The binder covers a methionine-rich surface of helices, strands and loops, with two tryptophans among its nonpolar side chains and several lysines and an arginine nearby. This surface belongs to an Activator of Hsp90 ATPase homologue 1/2-like C-terminal domain-containing protein from Alphaproteobacteria.

The target sequence: MSNPAEYVFEREFNAPRSLVWKAWTDPELLARWYGPNIETKIHHFDLKPGGEWRNEMVMGEKSDHSVMKFQEVAPEEKIVWHHCSADKDWNIVSNPMMPNWPKVLHTTVTFEEAGGKTKVTLVQVPMDATPEENETFAKMMRGMDNGWGSGYKIIDQILDELQNG

The starting minibinder, 76 residues long: MEEHIKEIREALKDFPDFEMEIIDDSNEDEVIVLLRNKKTGLGLFVLIKKDGRLYILGLGTHFEFDKIEDVLEILD

Predicted starting complex, target first:
């Protein structure tokens, strides 16, 4: 019996919680950083429990489609979604190139006031994953600090624009 | 960027089950490739950044590595 792997990433942003929240919840801003340096199209963004965020990353003549299903939205405090792979018609599918990758990622983002700054904690956990899927997730976690960090550098730029521009 | 692509192709010589397909090279600063393990069928889209860093796309989260060998180990 194995426990699911858990990824945790904490970062303090030099901005009030309302602006950091905006970077995560305004789809025009989210599209700039969630796929850092890749053309990202958000086709639907319904920020409420039961709503969906439909995301396309454009890679030449190919695209990657995903659906994030919002589970919990507490304004300026917390967002929870389930990430699923999707086809071009937004049907939920298994990832055909990585069948040993977890089918659903439970993602929690919390926003906490920290002396005029905002501490964001991101937690990702595979849902209902097989032991192989958990092991694969655990192996890949070593690249996640840098991966999320690359997107967060763009959030830094967005926050600077909102405060100084 | 040609230097990074050449370096990756040289590294792939040690991993004969793997192949690389250029997906989008229209941006001179960044290239997107598909890395596949021909034996298992596993694959990943990889954004190769101007400074040589490798960003993994499409798994519902974000990964970045410095060396292609680390990515190949994931697909093994």

Every structure and binding outcome here is predicted by computation, and none is measured. Each variant makes its swaps in the working design, meaning the best binder so far.

Binder loop residue G58 only grazes the target's D64 and N95. In predicted binding, is G58S an improvement or a regression?

Neither; it performs on par and is set aside. Serine rests against D64 and its backbone hydrogen-bonds to N95, so a small side chain seems to fit without adding much.

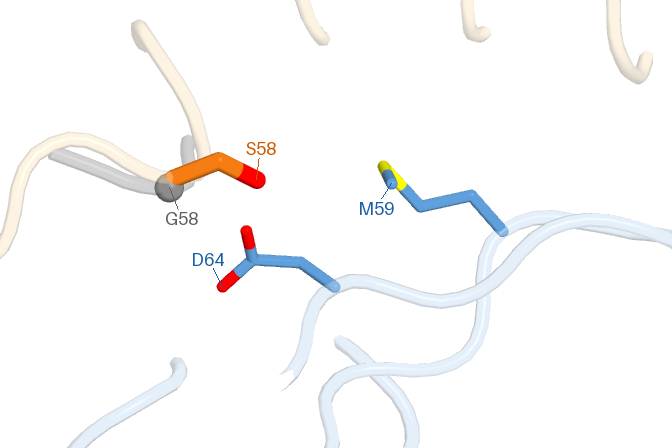
G58S beside target M59 and D64, with the old side chain gray, the new one orange and target residues blue. Each close-up shows one of several predicted models, with close polar atoms joined by dashes; the text counts only contacts that most of the models share.

F45, on the binder's third strand, lies against target M59, K62 and M97. How is F45Y expected to fare?

About equally, so phenylalanine stays. Tyrosine keeps all three contacts, and its added hydroxyl apparently finds nothing useful to do.

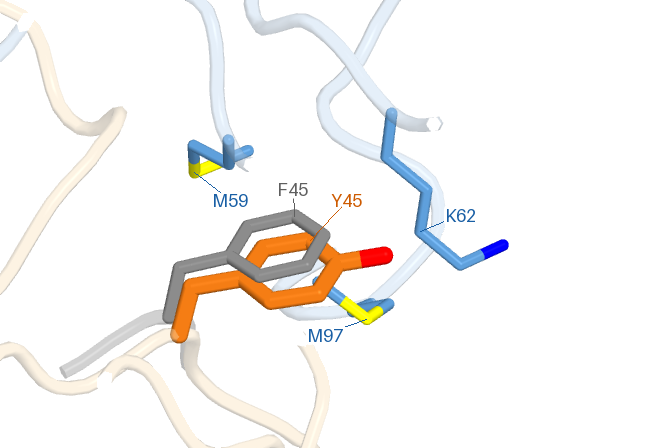
F45Y with target M59, K62 and M97.

I23, on the binder's first strand, shares target M59 and K62 with F45. Do I23Q and F45V together leave predicted binding intact?

Yes, essentially untouched, and neither is kept. Glutamine holds only K62 and valine only M97. New contacts elsewhere, including a hydrogen bond from binder Y55 to target N37, may offset their loss of M59.

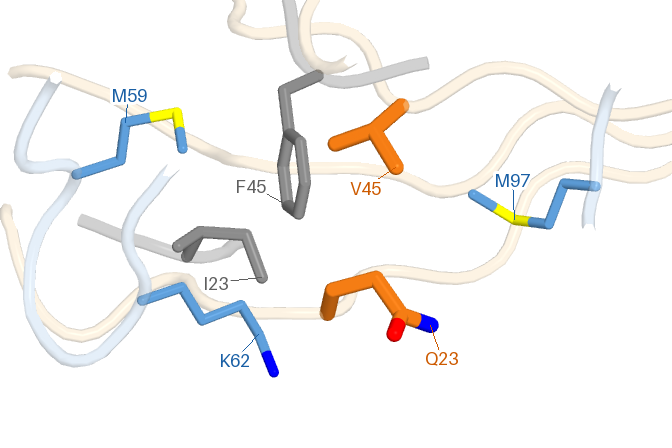
I23Q and F45V with target M59, K62 and M97.

The binder's G60 sits in a loop, its backbone hydrogen-bonded to target Q124. Where does G60V stand in predicted binding?

Behind the working design, so it is dropped. Valine meets target H83, C84, S85 and L105, and the backbone bond moves to H83. Making room for a branched side chain probably pushes the loop out of its preferred position.

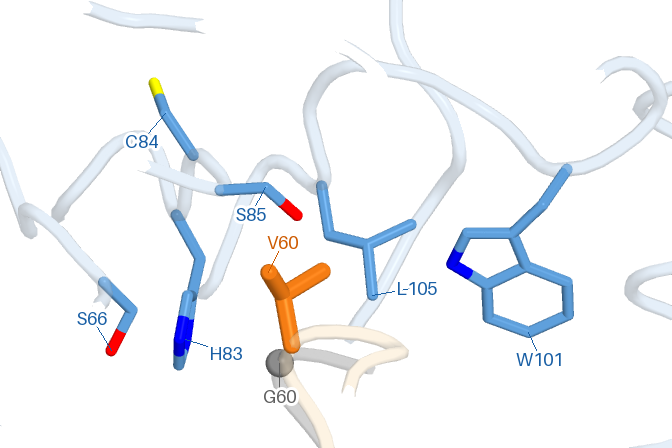
G60V among target S66, H83, C84, S85, W101 and L105.

L44, on the third strand, leans on target M98. If L44Q went into the binder, would the modelled complex be more or less stable?

About equally stable, and leucine stays. Glutamine only brushes target M97 and M98. Either the leucine contact is worth little, or new hydrogen bonds from binder D24, K49 and G60 compensate.

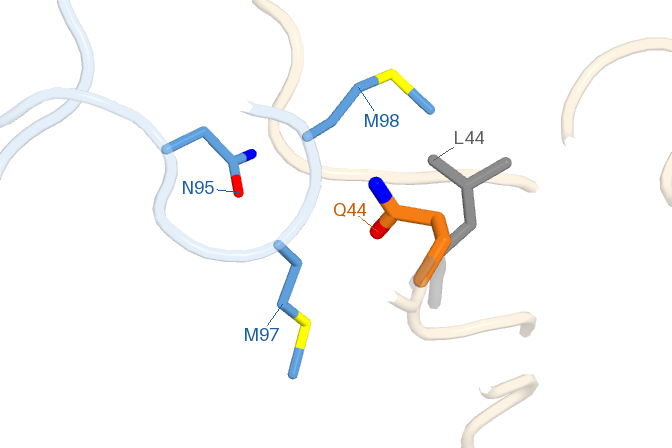
L44Q near target N95, M97 and M98.

In the binder's loop, G58 skims target D64 and N95, while G60 bonds to target Q124. Is G58K with G60F a gain or a loss for predicted binding?

Seemingly a large loss, and both glycines stay. Lysine reaches D64, and phenylalanine presses on target H83 and L105 without the Q124 bond. Crowding at position 60 would agree with the valine result, though the lysine may share the blame.

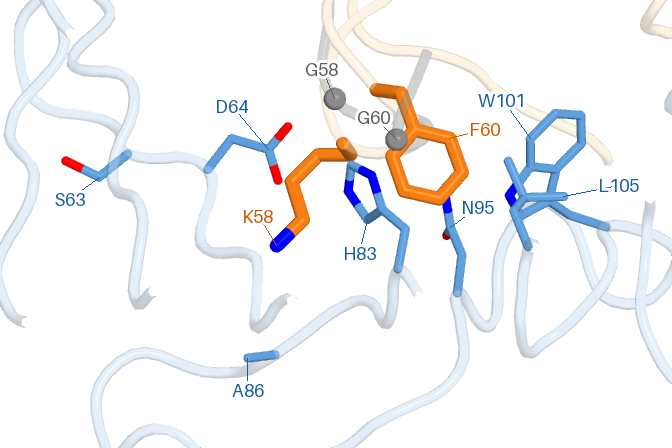
G58K and G60F with target D64, H83, N95, W101 and L105.

Y55, on the binder's fourth strand, touches target P36 and G147. Is Y55H a predicted improvement or a regression?

An improvement, and it enters the working design. Histidine keeps G147 and gives up P36. A smaller polar ring may suit this spot, but no new contact explains the gain.

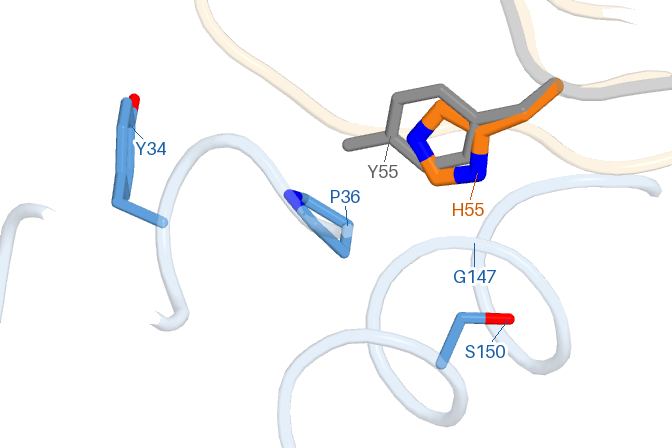
Y55H with target Y34, P36, G147 and S150.

F63, on the binder's fifth strand, nestles among target W101, M140, G143 and M144, while L75, on its second helix, hardly reaches target M98. How is F63Y with L75F expected to fare?

Worse, so neither is kept. Tyrosine loses G143, and F75 gains contact with target M98, T136 and M140. A salt bridge from binder D70 to target R142 also goes. A hydroxyl in nonpolar surroundings could be costly, as could extra bulk on the helix; this variant cannot separate them.

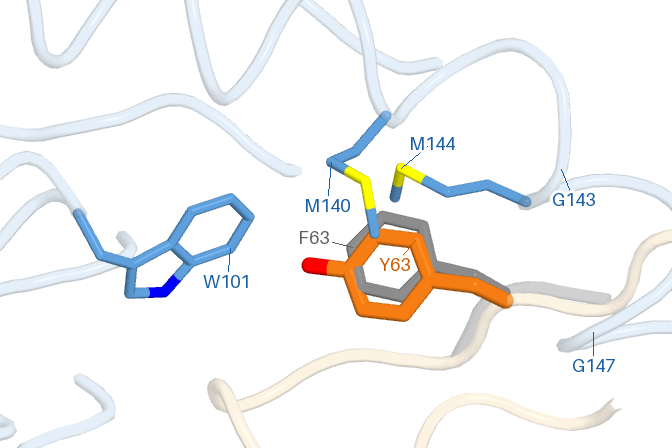
F63Y with target W101, M140, G143, M144 and G147.

Binder I23 rests on target M59 and K62, and F65, on the fifth strand, covers target R142 and G143. Do I23K and F65L leave predicted binding intact?

No, they impair it and are discarded. Both new side chains make only glancing contact, and binder D24 loses its hydrogen bond to the target's G60 backbone. Thinner packing at two sites is a likely cause, with each swap's share unknown.

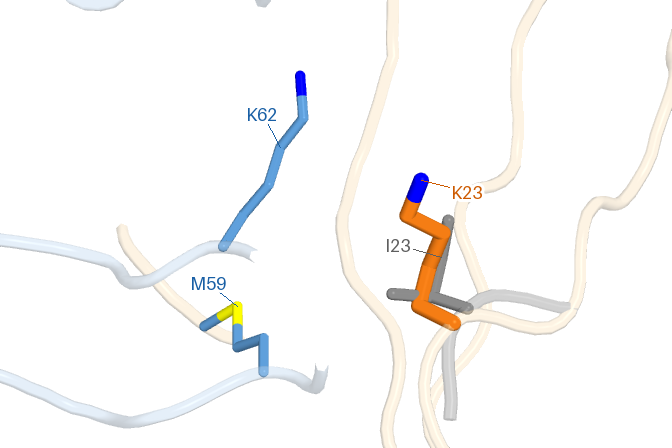
I23K beside target M59 and K62.

Binder H55 touches target G147, and binder F63 meets target W101, M140, G143 and M144. Where does H55Y with F63L stand in predicted binding?

Level with the working design, which is unchanged. Tyrosine contacts target P36, and leucine keeps all of the ring's partners except W101. Since tyrosine alone ranks below histidine, the smaller residue at 63 may be making up the difference.

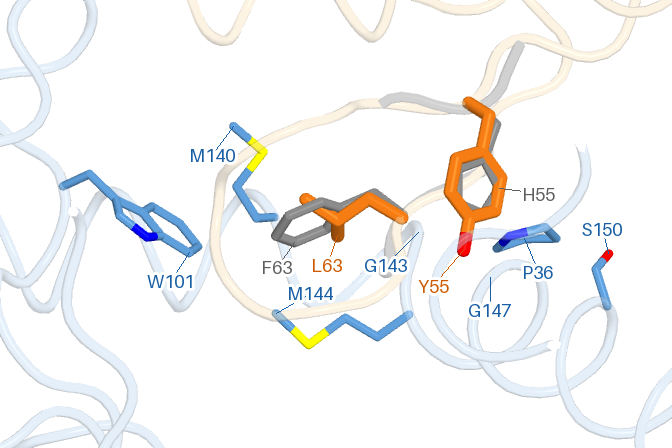
H55Y and F63L with target P36, W101, M140, G143, M144 and G147.

E30, on the binder's second strand, touches and hydrogen-bonds to target N37. With E30R, would the modelled complex be more or less stable?

More stable, and R30 joins H55 in the working design. Arginine bonds to the backbone of N37. Its long side chain can donate a hydrogen bond to a carbonyl, as glutamate cannot, which may explain the gain, though the reversed charge could also matter.

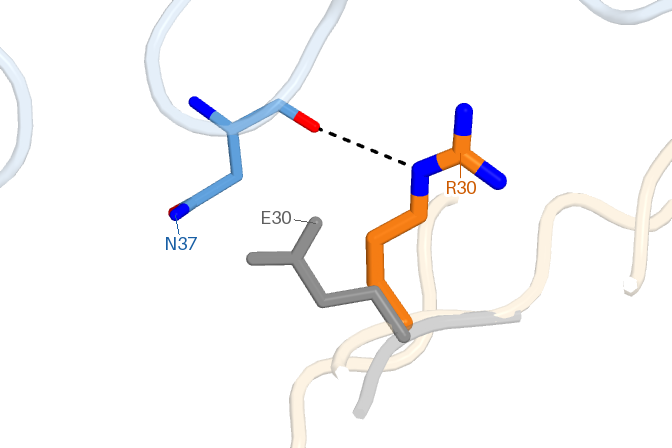
E30R beside target N37.

Binder loop residue T61 fits against target W101, L105 and M144 and hydrogen-bonds to Q124 and W148. Is T61Y a predicted gain or a loss?

Seemingly a wash, so threonine stays. Tyrosine trades those partners for target M57, and contacts shift elsewhere: binder I56 gains target M140, while binder R30 loses its bond. The binder appears to settle differently around the larger ring, but the contacts do not explain why this costs so little.

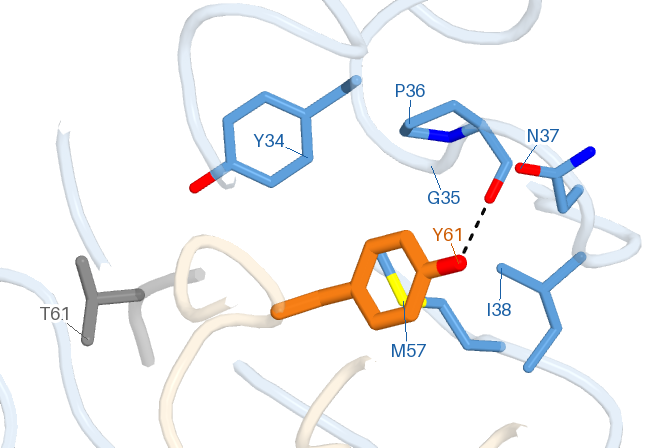
T61Y, with the old binder laid onto the new pose, near target Y34, P36, N37, I38 and M57.

On the binder's second helix, E73 forms a salt bridge with target R142, and L75 grazes target M98. Is E73Y with L75I an improvement or a regression in predicted binding?

Neither; the pair is on par and is not adopted. Tyrosine lies along target K139 and R142, perhaps replacing the salt bridge with comparable packing. Isoleucine remains at the fringe of M98.

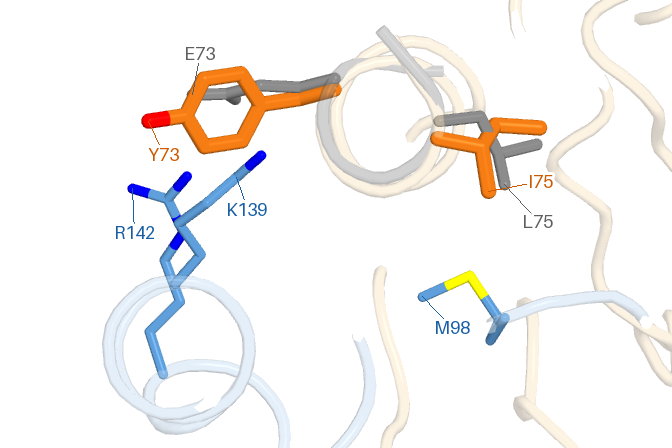
E73Y and L75I with target M98, K139 and R142.

I32, on the binder's second strand, sits against target I38 and M59. How is I32R expected to fare?

It fares worse, and isoleucine stays. Arginine retains only M59, and binder D24 loses its bond to the target's G60 backbone. A long charged side chain probably suits this nonpolar patch poorly and unsettles its neighbours.

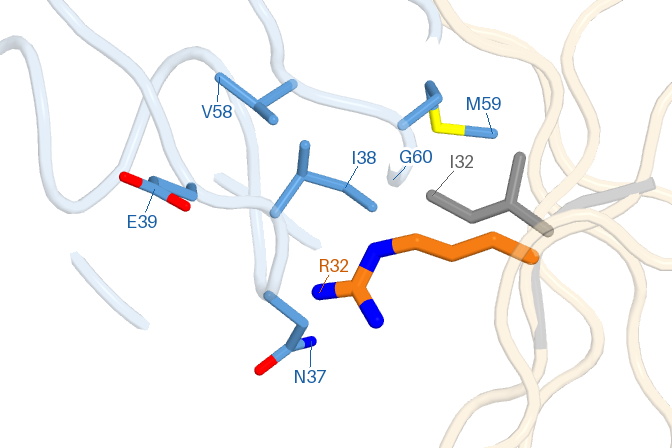
I32R with target N37, I38, E39, V58, M59 and G60.

Binder H55 still meets target G147, and binder F63 spans target W101, M140, G143 and M144. Do H55Q and F63V leave predicted binding intact?

Yes, and they improve it, so both enter the working design. Glutamine hydrogen-bonds to target N37 and the P36 backbone, although binder R30 loses its own bond to N37. Valine gives up only W101, and binder L44 and F65 now reach M140. Better polar pairing and a closer fit to the target helix may both contribute, but neither swap is tested alone.

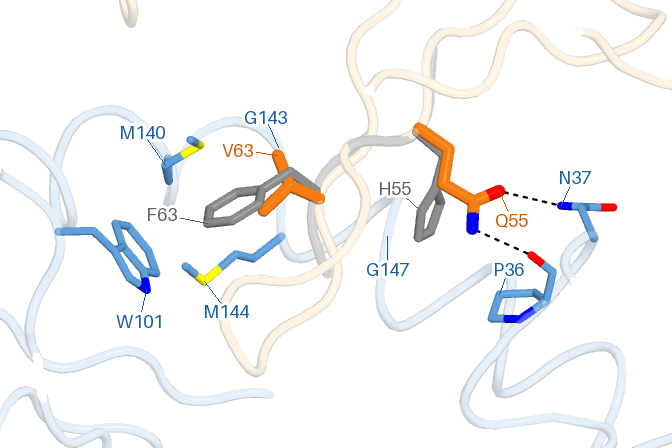
H55Q and F63V with target P36, N37, W101, M140, G143, M144 and G147.

L34, on the binder's second strand, contacts target M97. Where does L34R stand in predicted binding?

Level with the working design, which keeps leucine. Arginine preserves the M97 contact, probably through its hydrocarbon stem, and its charge approaches the likewise positive target K62 at no evident net cost.

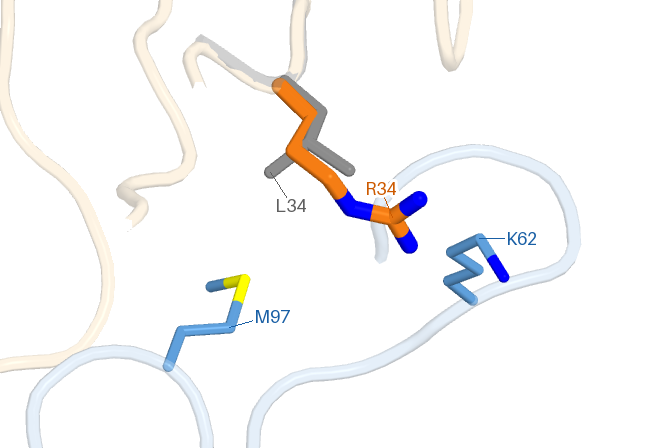
L34R with target K62 and M97.

L42, on the binder's third strand, lies across the target loop at M98, P99 and N100. Would L42I make the modelled complex more or less stable?

About equally stable, so the swap is left out. Isoleucine touches only M98. A backbone bond from binder G58 to target N95, and contact between binder L59 and target M140, may balance the loss.

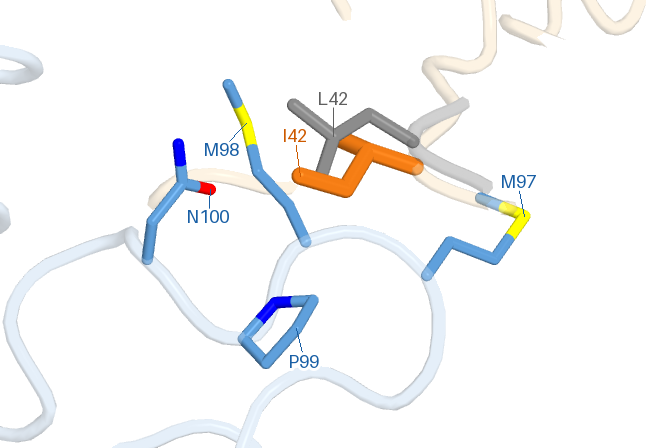
L42I with target M97, M98, P99 and N100.

E64, on the binder's fifth strand, bonds backbone to backbone with target G143, touches N146 and G147, and hydrogen-bonds to S150. Is E64M a gain or a loss for predicted binding?

Seemingly neither, and glutamate stays. Methionine keeps the backbone bond and the N146 contact, which suggests that the bond to S150 is dispensable.

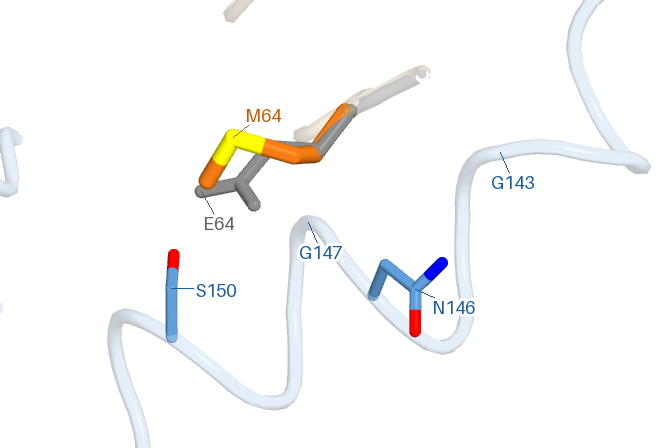
E64M with target G143, N146, G147 and S150.

The best design overall carries E30R, Y55Q and F63V. It is predicted to bind far better than the start, and its interface is modelled with confidence.

Its sequence: MEEHIKEIREALKDFPDFEMEIIDDSNEDRVIVLLRNKKTGLGLFVLIKKDGRLQILGLGTHVEFDKIEDVLEILD

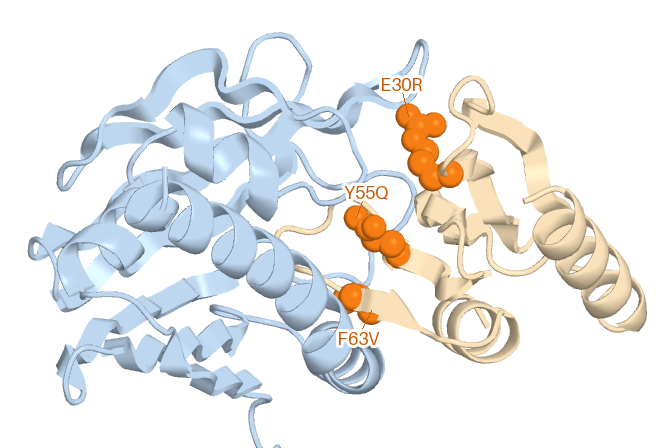
The final complex, with the target pale blue, the binder pale orange and the side chains that differ from the start as orange spheres.

The predictions favor a binder whose loop at 59 to 62 lies close against target Y34, W101, Q124 and W148, with glycine at binder position 60. Both variants with a bulky residue there fall behind despite added packing. Threonine at 61 supplies two hydrogen bonds, though tyrosine is tolerated with different contacts. The best model pairs a compact nonpolar residue at 63, facing target M140, G143 and M144, with glutamine at 55 to bond with target P36 and N37. Histidine also beats tyrosine at 55, and arginine beats glutamate at 30, although its bond to N37 does not persist in the final model.

Around this core, the predictions favor keeping a nonpolar side chain at binder position 32 against target M59, and avoiding arginine there. They also argue against pairing lysine at 23 with leucine at 65, or tyrosine at 63 with phenylalanine at 75. Binder positions 34, 42, 44, 45, 64 and 73 accept the swaps tried with little predicted change.